A minibinder for the calponin-homology domain of fimbrin-3

The starting design is an 82-residue minibinder that lays its second and fourth helices against a calponin-homology domain of Arabidopsis thaliana fimbrin-3. All structures and binding effects described here are computed predictions, not experimental findings.

Target sequence: LPPEKVLLKWMNFHLKKGGYKKTVGNFSSDLKDAQAYAYLLNVLAPEHCDPATLNAEDDLERANMVLEHAERMNCKRYLTAEEIVEGSSYLNLAFVAQIFHERN

Starting design: MEELKRKGREAAKNEKAAREFIKELIKRFEEAEKSGDKDTMKLLLEYGEIAKNGVKGFSDPADKKILEIILELILSVILSQV

In silico complex, binder last:
Amino acid sequence: LPPEKVLLKWMNFHLKKGGYKKTVGNFSSDLKDAQAYAYLLNVLAPEHCDPATLNAEDDLERANMVLEHAERMNCKRYLTAEEIVEGSSYLNLAFVAQIFHERN
Amino acid sequence: MEELKRKGREAAKNEKAAREFIKELIKRFEEAEKSGDKDTMKLLLEYGEIAKNGVKGFSDPADKKILEIILELILSVILSQV
Repeated sequence: LPPEKVLLKWMNFHLKKGGYKKTVGNFSSDLKDAQAYAYLLNVLAPEHCDPATLNAEDDLERANMVLEHAERMNCKRYLTAEEIVEGSSYLNLAFVAQIFHERN
Repeated sequence: MEELKRKGREAAKNEKAAREFIKELIKRFEEAEKSGDKDTMKLLLEYGEIAKNGVKGFSDPADKKILEIILELILSVILSQV
């Protein structure tokens, strides 16, 4: 199984545990609103997450909070909130790999 | 591309330099993918391999491991399109 598919399976496994209602099928359009990331980090690292992240109304605001929380868990920044919202596939792929490494 | 080649060699200096190279590598790959520029993709593979070999010399095992994982992942994706 290709590594990017392994990461999607792993991500979706935890997202379902956290109550996220969608399946993430790609590292672009399915991640643009940063909602999957917010649910994922709340499952994996609730001690680093601000409860307000799930209630953010703006995608860019949510993406910024996600990046702050990930940084608290030692995911050094590769991408910006703007790049999440733009749906930059390979930057998102690298970010998911960081989260996987820190919390798998 | 000369700047990226230099950054690939400089990735051996420290974790920050390696991380900066990886981000630029990814951005250049996204551009090459959009334009179908396989010649650039082959150069990205070359520069990425230089950086991966440089990272193997890091003394901190945690930095070494995550950087190798990310580089291997990205290079694997690039290779699949060449």

Binder helix 2 runs past target Lys76 and Tyr78, both in a loop, to target Glu83, Tyr90 and Leu91. Binder helix 4 also touches both tyrosines, along with target Pro3, Leu93 and His101. Each design below is made from, and compared with, the best so far, called the incumbent. Replacements always refer to the binder.

1. Is binding increased, decreased or unchanged by Glu33Met/Ile66Ser? Prediction: Decreased. Binder Glu33 lies against target Tyr90 and hydrogen-bonds to it, while binder Ile66 rests on target His101. The variant has no reliable placement. Losing either the carboxylate or the nonpolar bulk could be responsible.

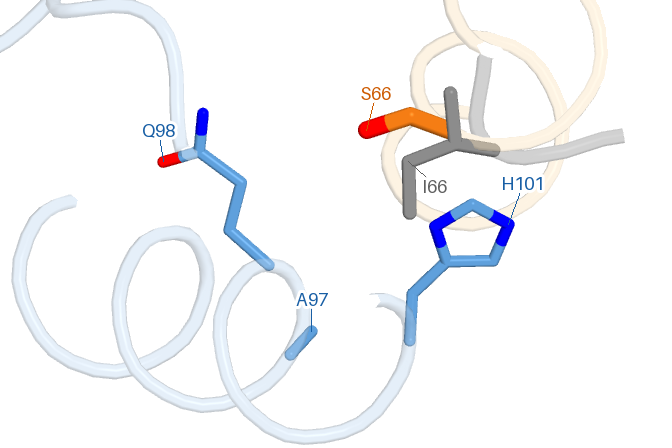
Ile66Ser near target Ala97, Gln98 and His101, with the old side chain gray, the new one orange and target residues blue, as in every close-up. Here and below, any dashes link polar atoms that lie close in one sampled model; the text follows the consensus of the predictions, so the two can differ.

2. Does Arg19Gln make a better or a worse binder? Prediction: A far worse binder. Arg19, on binder helix 2, lies against target Lys76 and Tyr78, and with glutamine no dependable complex emerges. Glutamine's shorter stem may offer the tyrosine too little nonpolar surface.

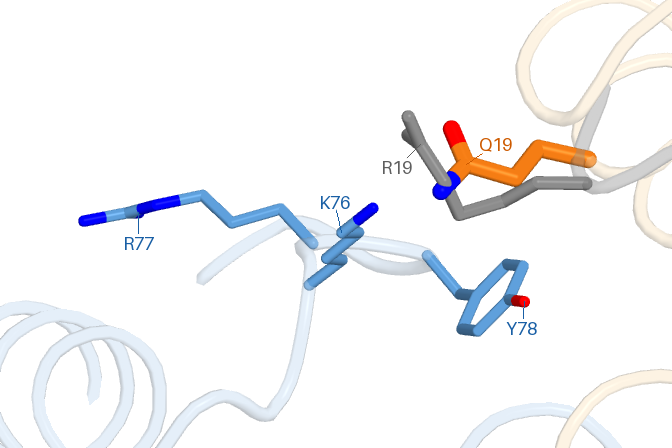
Arg19Gln beside target Lys76, Arg77 and Tyr78.

3. Does Glu15Lys/Ile22Val bring a gain in affinity? Prediction: No, affinity falls sharply. Binder Glu15 forms a salt bridge with target Lys76, and binder Ile22 touches target Tyr78. The variant's position is uncertain, but charge repulsion and a shortened nonpolar contact are both plausible costs.

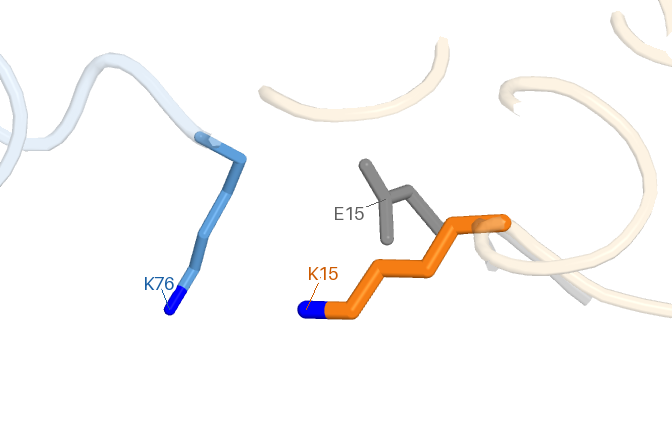
Glu15Lys beside target Lys76.

4. How should the effect of Phe29Leu/Ile69Leu on binding be classified? Prediction: Increased. Binder Leu29 keeps the contact with target Tyr90, while position 69, on helix 4, trades target His101 for Ala97 and Phe100. Binder Ile66, Ile70 and Leu73 gain contacts with target Gln98, Ala94 and Glu4, respectively. Better seating of helix 4 may outweigh the loss of salt bridges to target Glu83 and a hydrogen bond to the target Tyr90 backbone. Both replacements carry forward in the new incumbent.

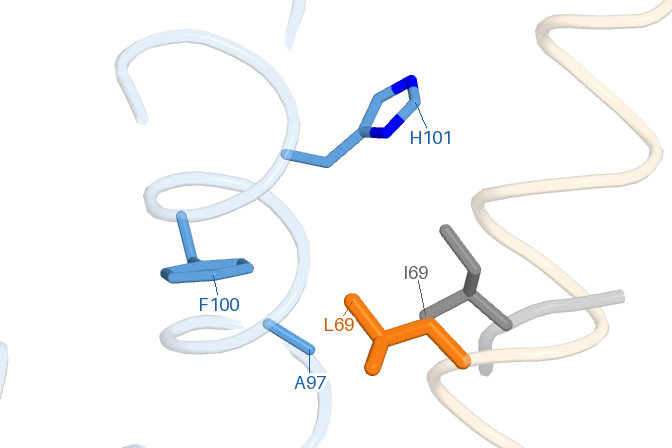
Ile69Leu among target Ala97, Phe100 and His101.

5. Is the binder better or worse with Glu15Asn/Ile26Glu? Prediction: Much worse. Asparagine cannot keep the salt bridge to target Lys76, and glutamate puts a charge where binder Ile26 meets target Tyr90 and Leu91. Burying that charge is probably costly, though there is no trustworthy pose to inspect.

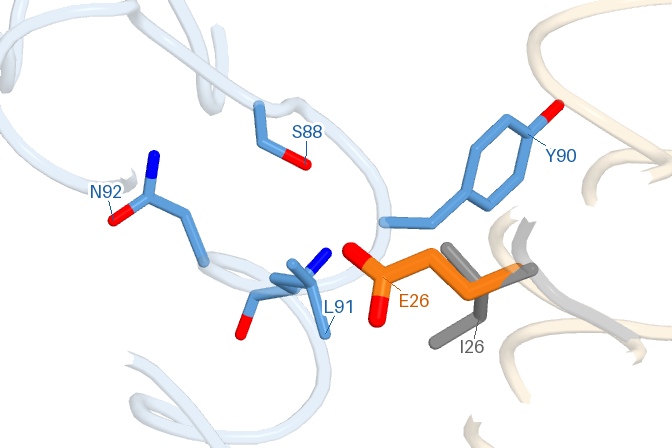
Ile26Glu laid onto the earlier design's pose, with target Ser88, Tyr90, Leu91 and Asn92.

6. Does Glu33Asp/Leu69Met improve affinity? Prediction: No, it reduces affinity. The shorter binder Asp33 still hydrogen-bonds to target Tyr90 but no longer lies against it, while binder Met69 adds target His101 to that position's partners. Helix 2 gains contacts elsewhere, including a salt bridge to target Glu83, but helix 4 loses some with target Glu4 and Tyr90. The losses may matter more.

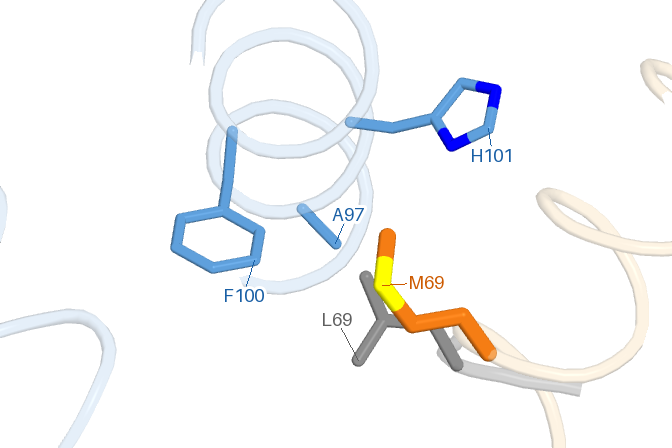
Leu69Met among target Ala97, Phe100 and His101.

7. Does binding rise, fall or hold with Glu15Arg/Leu69Gln? Prediction: It falls steeply. The incumbent pairs an acid with target Lys76 and a leucine with target Ala97 and Phe100. The variant, which cannot be placed with confidence, offers a like charge and a polar amide, both likely mismatches.

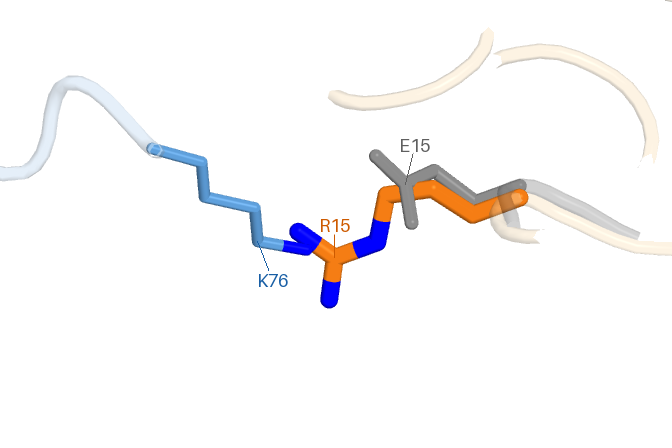
Glu15Arg laid onto the earlier design's pose, beside target Lys76.

8. Would you expect a better or a worse binder from Leu67Ala/Ile74Tyr? Prediction: A far worse binder. On binder helix 4, Leu67 only grazes target Tyr78, whereas Ile74 sits against target Tyr90. No convincing arrangement is found for the variant. A bulky ring at 74 may crowd the interface, although the alanine could also contribute.

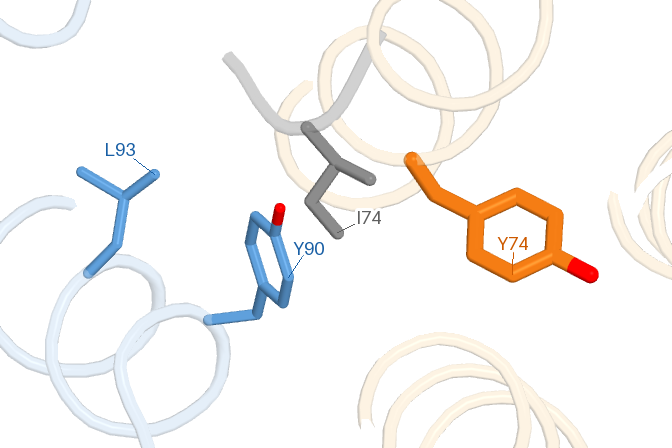
Ile74Tyr near target Tyr90 and Leu93.

9. Is Ile66Ala/Leu69Ala a gain-of-affinity change? Prediction: No, it greatly reduces affinity. Binder Ile66 covers target Gln98 and His101, and binder Leu69 covers target Ala97 and Phe100. Alanines are probably too small to span this helical surface, and the variant has no well-defined pose.

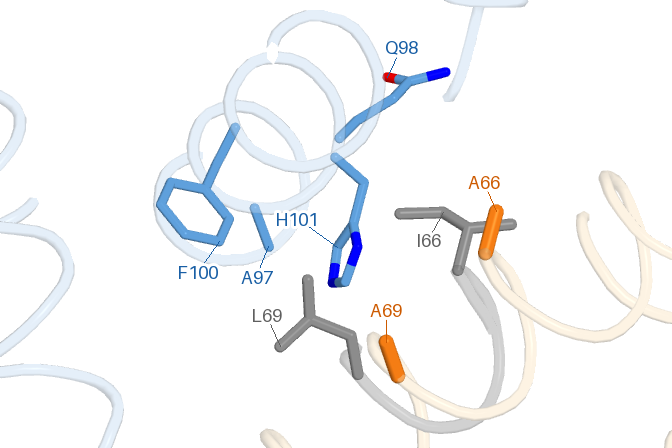
Ile66Ala/Leu69Ala opposite target Ala97, Gln98, Phe100 and His101.

10. Does Glu33Arg leave binding increased, decreased or unchanged? Prediction: Greatly decreased. Binder Glu33 both touches and hydrogen-bonds to target Tyr90, and this replacement alone leaves the complex uncertain. Glutamate's length and ability to accept a hydrogen bond may suit the tyrosine better than a long, positive donor does.

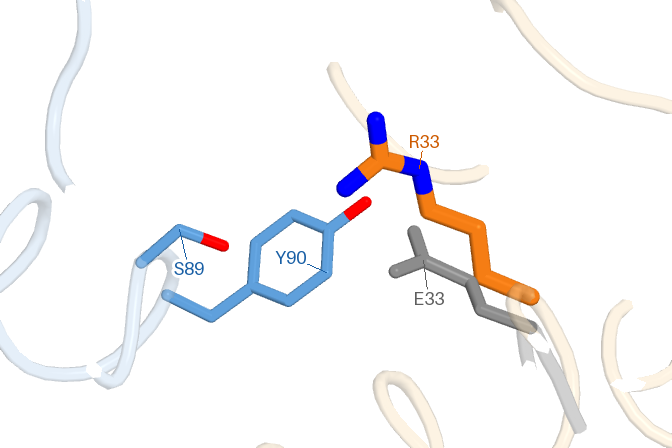
Glu33Arg beside target Ser89 and Tyr90.

11. Does Lys23Arg turn the incumbent into a better or a worse binder? Prediction: A better binder. Arg23, on binder helix 2, keeps lysine's hydrogen bond to the target Tyr78 backbone, gives up packing against that residue and gains a salt bridge to target Glu83. Its broad guanidinium group may serve both partners more comfortably than lysine's amine can. Binder Asp63 also pairs with target Lys76. This design becomes the incumbent.

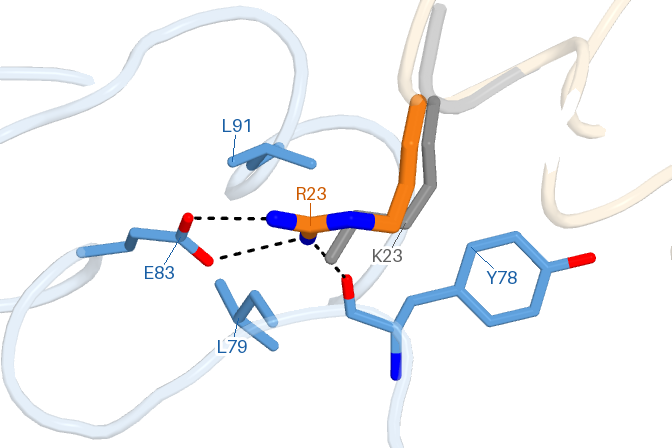
Lys23Arg among target Tyr78, Leu79, Glu83 and Leu91.

12. Does affinity improve with Arg19Val/Asp63Ser? Prediction: Yes, by a large margin. Binder Val19 keeps the contact with target Tyr78, while binder Ser63 gives up the salt bridge to target Lys76 and has no steady partner. Target Tyr78 gains a hydrogen bond from binder Glu15 and loses touch with binder Ile22. Valine may help by supplying nonpolar surface without a positive charge near target Lys76, but its effect is not isolated. Both replacements enter the incumbent.

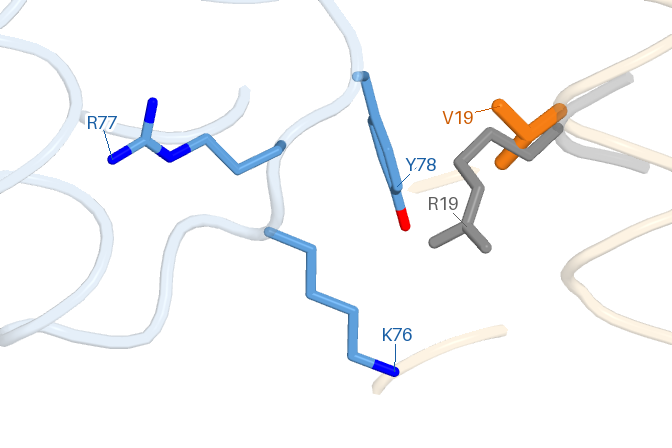
Arg19Val beside target Lys76, Arg77 and Tyr78.

13. Is binding stronger, weaker or the same after Arg23Thr/Glu33Gln? Prediction: Much weaker. Binder Arg23 links the target Tyr78 backbone and Glu83, which short, neutral threonine is unlikely to do. Glutamine at 33 can still hydrogen-bond but removes the charge beside target Tyr90. No reliable pose emerges, and either replacement could be at fault.

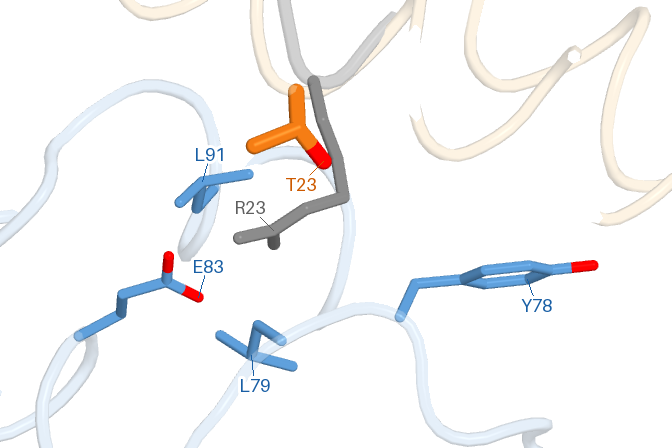
Arg23Thr among target Tyr78, Leu79, Glu83 and Leu91.

14. Is Val19Arg/Glu20Ala a change for better or worse? Prediction: A much worse binder results. The restored arginine still touches target Tyr78, and binder position 20 has no steady partner before or after. Binder Ile22 regains target Tyr78, but binder Ile70 loses it, and binder Glu15 loses both its hydrogen bond to that tyrosine and its packing against target Lys76. Together with design 12, this suggests a preference for valine at 19.

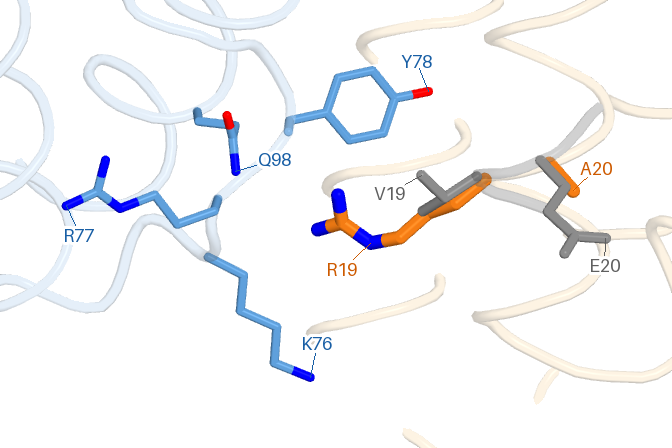
Val19Arg/Glu20Ala with target Lys76, Arg77, Tyr78 and Gln98.

15. Does Arg23Phe/Val77Asp raise affinity? Prediction: No, it lowers affinity. Binder Phe23 exchanges arginine's polar links for packing against target Tyr78, Leu79, Leu91, Ala94, Phe95 and Gln98. Binder Asp77 adds a hydrogen bond to target Tyr90 but loses valine's contact with target Glu4. The binder shifts, its Lys16 pairing with target Glu102 while its Glu15 leaves target Lys76 and Tyr78. The new contacts apparently fail to repay those lost.

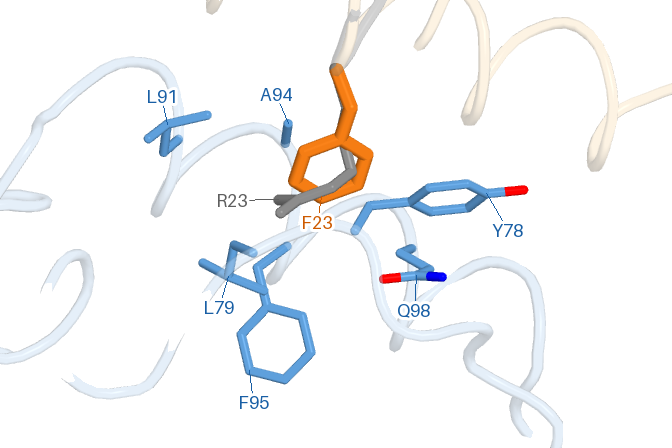
Arg23Phe with the old binder laid onto the new pose, among target Tyr78, Leu79, Leu91, Ala94, Phe95 and Gln98.

16. Is binding increased, decreased or unchanged by Glu15Lys/Ile78Val? Prediction: Decreased. Binder Lys15 retains a hydrogen bond to target Tyr78, but the salt bridge with target Lys76 becomes a close approach of like charges. Binder Val78 rests against target Tyr90, which isoleucine only brushes. Repulsion seems the likelier cause.

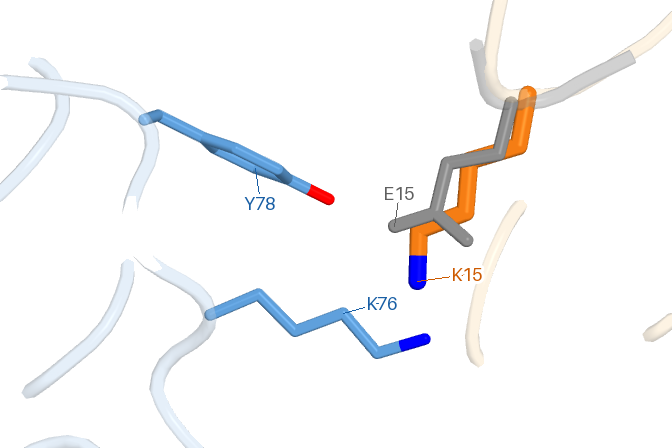
Glu15Lys beside target Lys76 and Tyr78.

17. Does Arg23Lys/Glu33Lys give a better or a worse binder? Prediction: A worse binder. Binder Lys23 keeps the links to target Tyr78 and Glu83, so their mere presence does not explain arginine's earlier advantage. Binder Lys33 hydrogen-bonds to target Tyr90 without lying against it. Despite gains elsewhere, including a salt bridge from binder Asp60 to target Lys76, helix 4 loses contacts with target Pro3, Glu4 and Ala97, which may account for the decline.

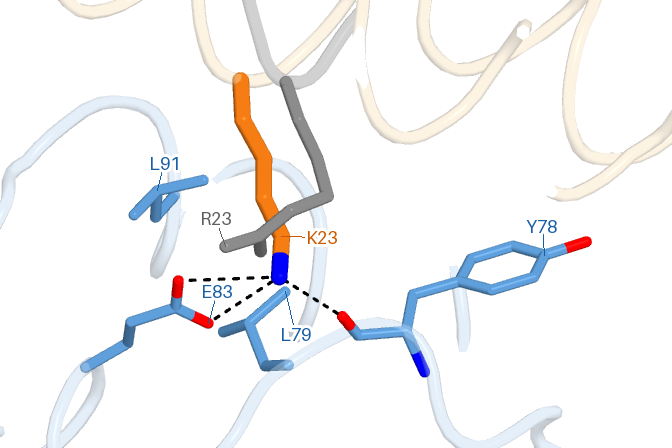
Arg23Lys among target Tyr78, Leu79, Glu83 and Leu91.

18. Is Glu15Gln a gain-of-affinity replacement? Prediction: No, it reduces affinity. Binder Gln15 still touches target Lys76 and hydrogen-bonds to target Tyr78, but a hydrogen bond replaces the salt bridge to the lysine. Because glutamate and glutamine are so similar in shape, the charge itself appears to matter.

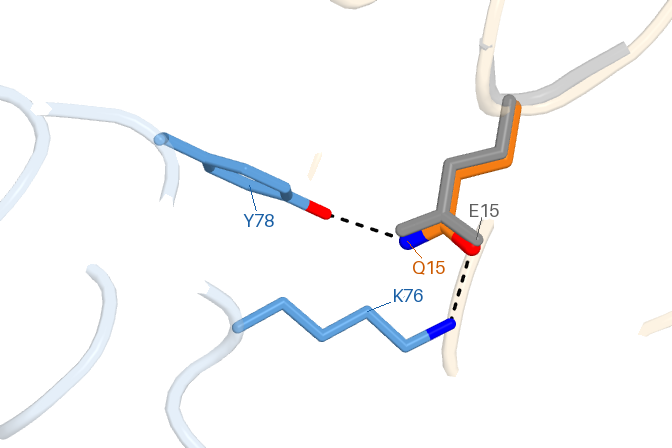
Glu15Gln beside target Lys76 and Tyr78.

The best overall is design 12, which carries Arg19Val/Lys23Arg/Phe29Leu/Asp63Ser/Ile69Leu. It is predicted to bind far better than the starting design, and its interface is modelled with confidence.

Final design: MEELKRKGREAAKNEKAAVEFIRELIKRLEEAEKSGDKDTMKLLLEYGEIAKNGVKGFSDPASKKILELILELILSVILSQV

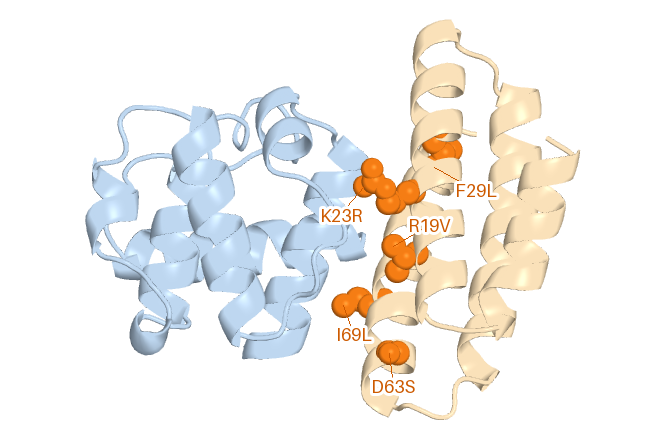
The whole final complex, with the target pale blue, the binder pale orange and side chains that differ from the start as orange spheres.

On binder helix 2, the predictions favor glutamate at 15 for target Lys76 and Tyr78, a compact valine at 19 against target Tyr78, and arginine at 23 linking that tyrosine's backbone to target Glu83. Around target Tyr90, they favor the binder's nonpolar Ile26 and Leu29 together with its Glu33. On helix 4, they favor medium-sized aliphatic side chains at 66, 69, 70, 73, 74 and 77, covering the target surface from His101 and Ala97 to Tyr90 and Pro3.

The predictions argue against a neutral or positive residue at binder position 15, glutamine or arginine at 19, and giving up arginine at 23 or glutamate at 33. Charge at 26 or 77, small or polar residues at 66 and 69, and a large ring at 74 also look unfavorable, though that evidence comes only from paired replacements.